Mutating an antibody Fv against a Paenibacillus DUF3806 protein

The target is a DUF3806 domain-containing protein from Paenibacillus, possibly a single domain of it. Its site is mostly helical, with contributions from strands and loops.

Target sequence: MEDLEIQETINKYCELAISYAQSFNCNLTFEEPSIHIVEEILNHNWNKLMNADEEEKPTDNQIWSMAVVWGTYVGEVMKKSIGEPCKWIFEDGELLLEINKIKANPIIKAYKRIINGPEDSIVSFYDIGCMKLKEYIRTGSW

Starting Fv: VH: QVQLVQSGAEVKKPGSSVKVSCKASGGGFGYLYLSWVRQAPGQGLEWMGGINLILKEANYAQKFQGRVTITADESSAYMELSSLRSEDTAVYYCATGKGIGYRQYLVYWGQGTLVTVSS VL: DIQMTQSPSTLSASVGDRVTITCRASQNINDYLAWYQQKPGKAPNLLIYKASNLHTGVPSRFSGSGSGTEFTLTISSLQPDDLATYYCQQYYGWPTFGQGTKVEVK

Numbering runs sequentially along each chain, and VH and VL mark the antibody's residues. All structures and outcomes here are computed rather than measured, so each verdict on binding is a prediction from a modelled interface.

1. Q: Compared with the running best, here the starting Fv, does VH Ile54Val improve predicted binding? A: Yes, it improves, and the mutation is kept. In CDR-H2, isoleucine rests against target Tyr13, Ser65 and Val68. Valine, a carbon shorter, gives up Val68, which suggests that fit matters more than reach here.

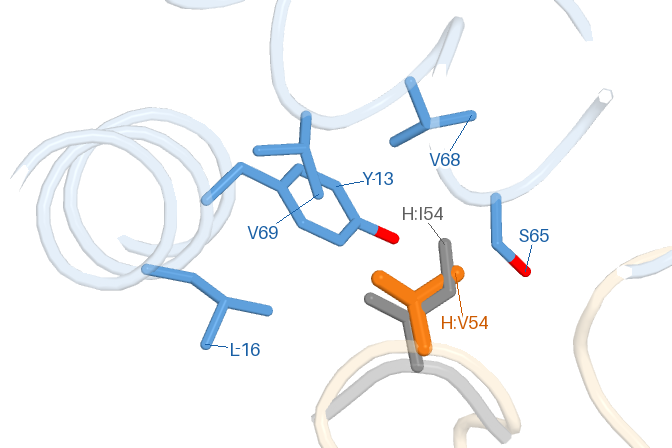
VH Ile54Val near target Tyr13, Ser65 and Val68, with the old side chain gray, the new one orange and target residues blue. Throughout, dashed lines are the polar contacts of just the one model drawn; the discussion ignores those that don't recur across predictions.

2. Q: Which is predicted to bind more tightly, VH Gly99Leu/Ile100Val or the running best? A: The running best, by far. In CDR-H3, leucine presses on target Phe90, which glycine only grazes. Valine keeps target Thr9 and Phe90 but trades Met1 for Leu95. The loop may need glycine's flexibility or isoleucine's length; this trial cannot separate them.

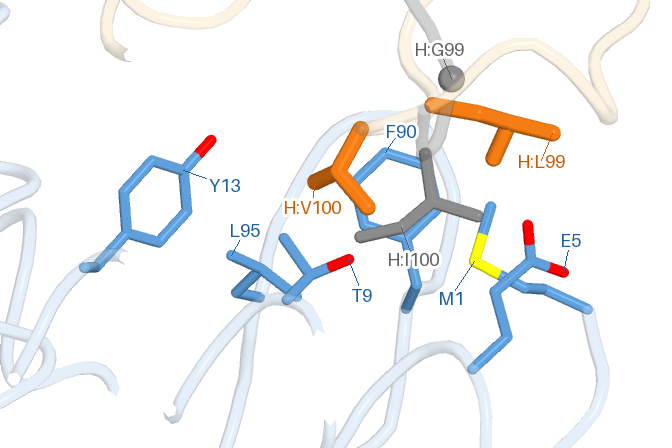
VH Gly99Leu/Ile100Val with target Met1, Thr9, Phe90 and Leu95.

3. Q: What happens to predicted binding with VH Phe29Ser? A: It likely stays put, so phenylalanine remains. This CDR-H1 ring lies against target Asn61, whereas serine just brushes target Trp64. The ring seems to contribute little in this setting.

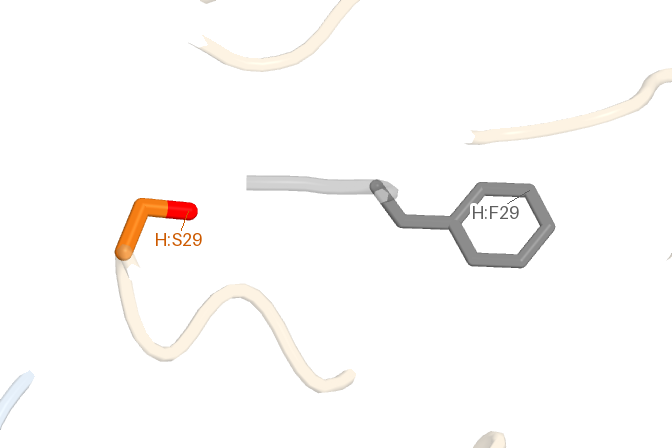
VH Phe29Ser, with the old binder overlaid on the new pose.

4. Q: Should I expect VH Val54Ile/Glu57Ser to boost binding? A: No, expect a large decline. Isoleucine regains target Val68, but serine loses the packing and salt bridge that the CDR-H2 glutamate makes with target Lys12. Isoleucine is already the poorer choice in trial 1, and losing the charge pair probably adds to the cost.

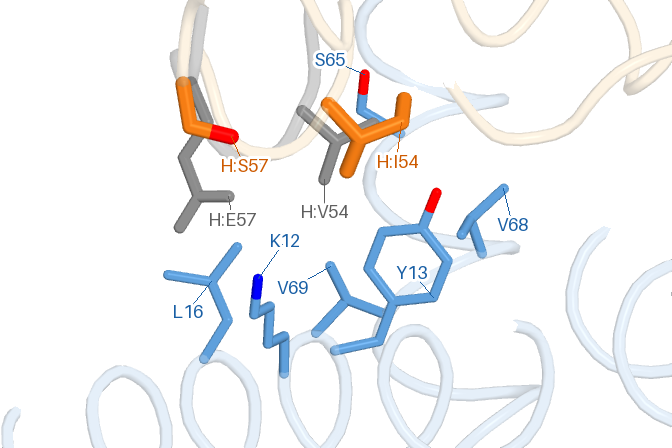
VH Val54Ile/Glu57Ser with target Lys12, Tyr13, Ser65 and Val68.

5. Q: Does VH Asn52Leu improve predicted binding over the running best? A: No, it declines sharply. The CDR-H2 asparagine hydrogen-bonds to target Tyr13, which a leucine side chain cannot do. The variant cannot be placed reliably on the target, so blaming that bond remains an inference.

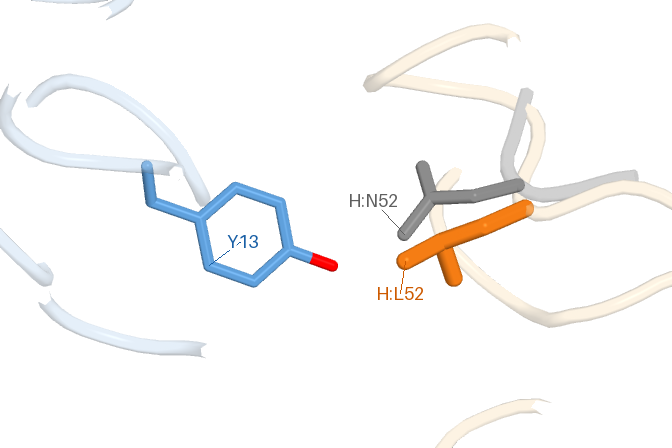
VH Asn52Leu beside target Tyr13.

6. Q: Between VH Gly27Leu/Gly30Ala and the running best, which has tighter modelled binding? A: The variant, and both mutations carry forward. In CDR-H1, position 27 exchanges a faint touch on target Asp60 for a backbone hydrogen bond to target Trp64. Alanine meets target Gly93, where glycine has no stable partner, and VH Phe29 now leans on Trp64. Replacing flexible glycines may steady the loop, though neither mutation can be credited alone.

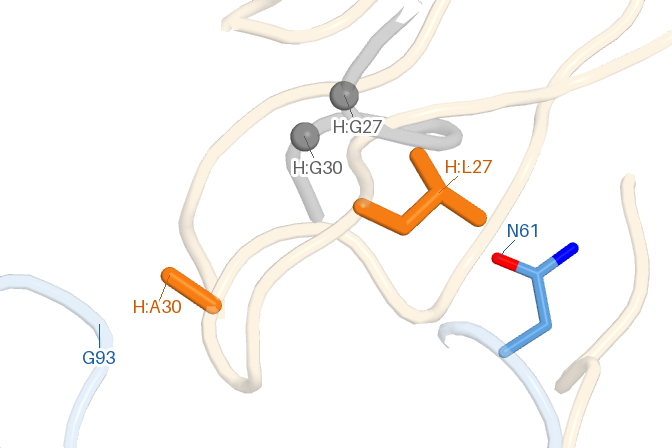
VH Gly27Leu/Gly30Ala with target Asn61 and Gly93, the old binder overlaid on the new pose.

7. Q: How does predicted binding respond to VH Leu55Asn? A: It likely goes down. The CDR-H2 leucine lies against target Lys12 and Tyr13, while asparagine only skims target Lys12 and Leu16. Although VH Val54 gains target Val68, the lysine's carbon chain and the tyrosine ring appear to prefer a nonpolar neighbour.

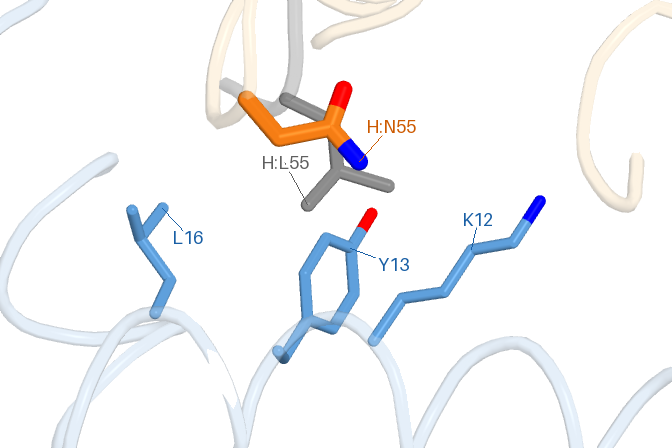
VH Leu55Asn with target Lys12, Tyr13 and Leu16.

8. Q: Should I expect stronger binding from VH Val54His? A: No, expect a steep drop. Histidine keeps target Tyr13 and Ser65 and adds a hydrogen bond to the serine. Elsewhere, however, VH Lys98 loses target Gly93 and VH Ile100 loses target Glu5. The bulkier ring may shift the Fv enough to disturb CDR-H3.

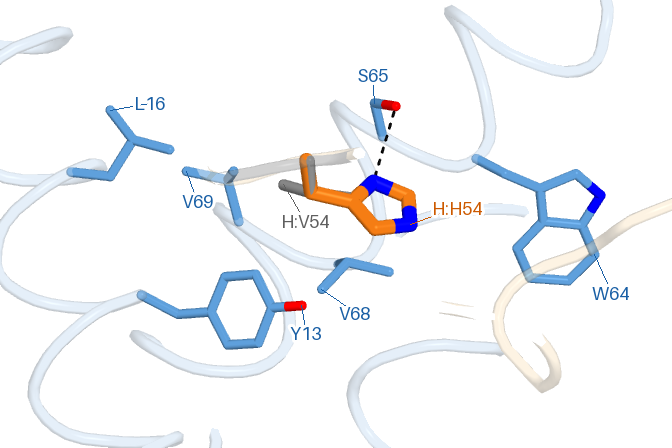
VH Val54His with target Tyr13, Trp64, Ser65 and Val68.

9. Q: Against the running best, is predicted binding improved by VH Gly99Glu? A: No, it declines. Glutamate settles on target Phe90, which glycine hardly reaches. VH Ile100 trades target Glu5 for Thr9 and Leu95, VH Val54 gains target Val68, and VH Lys98 loses target Gly93. Together with trial 2, this suggests that a sizeable side chain here, charged or nonpolar, unsettles CDR-H3.

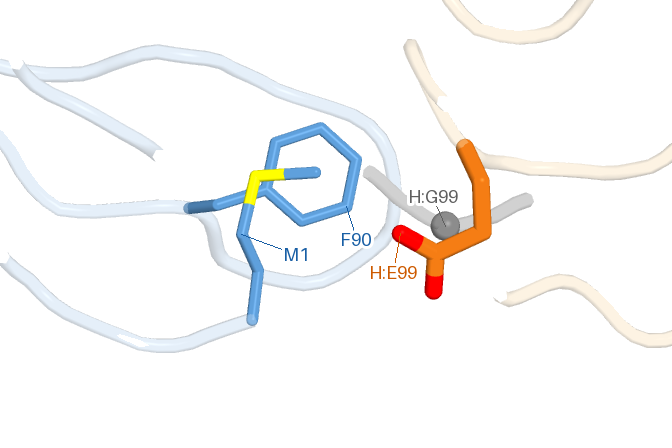
VH Gly99Glu with target Met1 and Phe90.

10. Q: Which is expected to bind more tightly, VH Leu27His or the running best? A: The running best. Histidine contacts and hydrogen-bonds to target Asp60, but the backbone bond to target Trp64 disappears. So do the backbone bond from framework VH Ala24 to target Asn61 and the contact of VH Ile100 with target Glu5. The new partner may draw CDR-H1 out of a better arrangement.

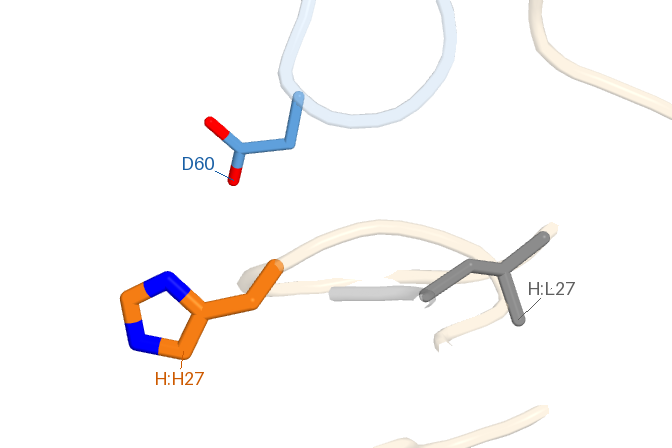
VH Leu27His with target Asp60, the old binder overlaid on the new pose.

11. Q: What happens to modelled binding with VH Lys98Asp? A: It likely falls a long way. The CDR-H3 lysine forms a salt bridge with target Asp92 and sits against target Gly93. Aspartate would bring like charges together, a plausible cause, although the variant yields no dependable pose to inspect.

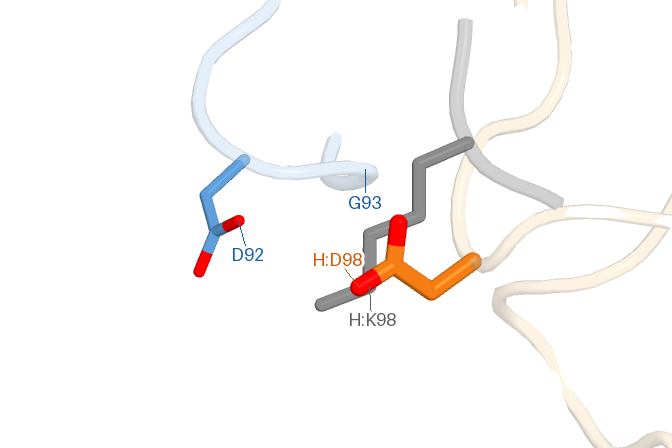
VH Lys98Asp with target Asp92 and Gly93, the variant overlaid on the earlier design's pose.

12. Q: Should I expect a binding boost from VH Gly28Val? A: No, expect about the same, so glycine stays. Valine turns a glancing CDR-H1 contact with target Trp64 into closer packing, and VH Leu27 gains target Asn61. These contacts do not explain why no benefit follows.

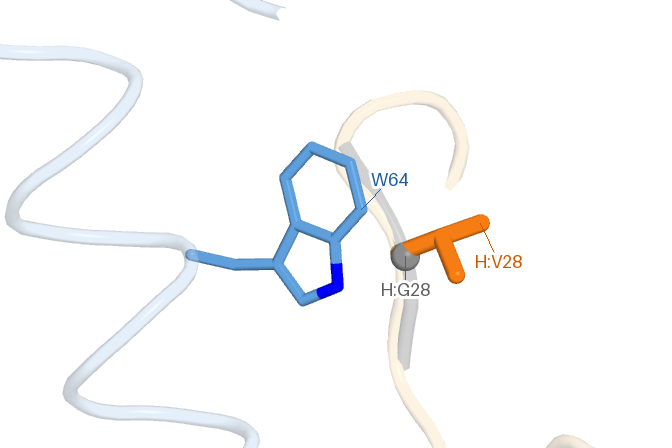
VH Gly28Val beside target Trp64.

13. Q: Does VH Lys98Glu/Arg103Tyr improve on the running best's predicted binding? A: No, it declines greatly. Glutamate keeps target Gly93 but loses the salt bridge to target Asp92. Tyrosine still lies against target Glu5, with a hydrogen bond replacing arginine's salt bridge, and VH Ile100 gains target Leu95. These acidic partners probably favor a positive CDR-H3, though each mutation's share is unknown.

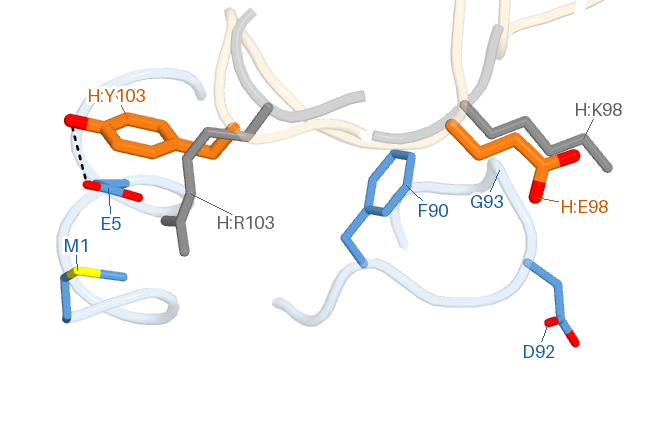
VH Lys98Glu/Arg103Tyr with target Glu5, Asp92 and Gly93.

14. Q: Compare VH Ala30Leu with the running best: which has tighter predicted binding? A: The running best does. Leucine keeps target Gly93 and reaches Glu94, while VH Leu27 gains target Asn61. However, framework VH Glu74 loses its backbone hydrogen bond to that asparagine, and VH Ile100 loses target Glu5. Extra bulk may displace contacts farther away.

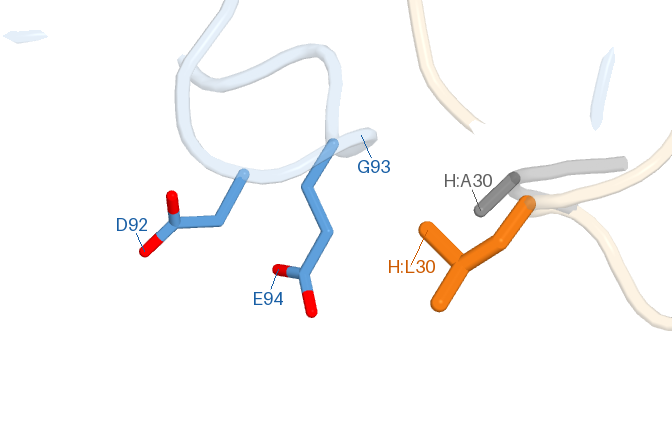
VH Ala30Leu with target Asp92, Gly93 and Glu94.

15. Q: What happens to predicted binding when VH Phe29Ser is made in the current running best? A: It likely goes up, and the mutation is kept. Phenylalanine now contacts target Trp64, Glu94 and Ile107. Serine gives up Ile107, keeps Trp64 and hydrogen-bonds to Glu94. The same mutation is neutral in trial 3, so the intervening VH Gly27Leu/Gly30Ala probably positions serine for this bond.

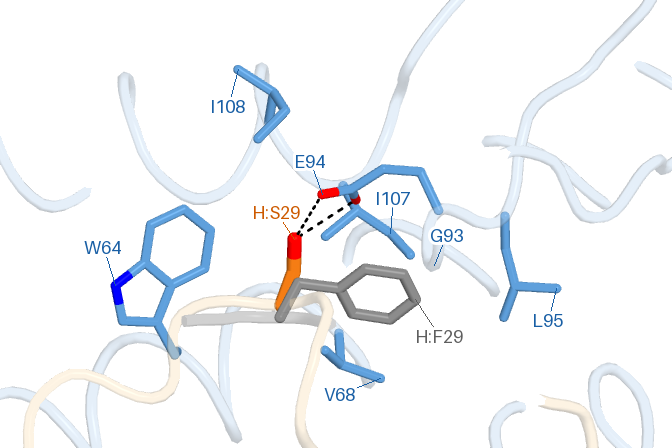
VH Phe29Ser with target Trp64, Glu94 and Ile107.

The overall best design carries VH Gly27Leu/Phe29Ser/Gly30Ala/Ile54Val. It is predicted to bind far better than the start, with a confidently modelled interface.

Final Fv: VH: QVQLVQSGAEVKKPGSSVKVSCKASGLGSAYLYLSWVRQAPGQGLEWMGGINLVLKEANYAQKFQGRVTITADESSAYMELSSLRSEDTAVYYCATGKGIGYRQYLVYWGQGTLVTVSS VL: DIQMTQSPSTLSASVGDRVTITCRASQNINDYLAWYQQKPGKAPNLLIYKASNLHTGVPSRFSGSGSGTEFTLTISSLQPDDLATYYCQQYYGWPTFGQGTKVEVK

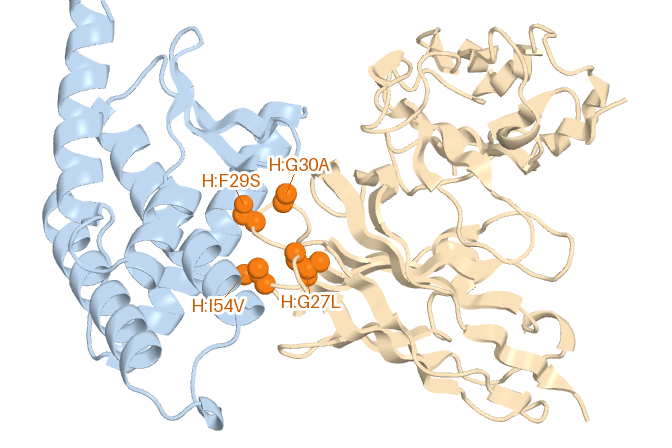
The whole final complex, with the target pale blue, the binder pale orange and side chains that differ from the start as orange spheres.

What does this target want from a binder? The predictions favor complementary charges: positive VH Lys98 and Arg103 facing target Asp92 and Glu5, and negative VH Glu57 facing target Lys12. Around target Tyr13, they favor a hydrogen bond from VH Asn52 and nonpolar packing from VH Leu55 and a compact VH Val54. The best model also retains VH Ile100 against target Glu5, Ile6 and Phe90, and two contacts never varied: VH Leu32 on target Val68, and VL Tyr32 hydrogen-bonded to target Glu2.

In CDR-H1, the predictions favor VH Leu27 together with a small VH Ala30 against target Gly93 and, in that setting, a polar VH Ser29 beside target Glu94. They disfavor extra bulk at VH 30, 54 and 99, an acidic residue at VH 98, and new local contacts that come at the expense of established ones elsewhere.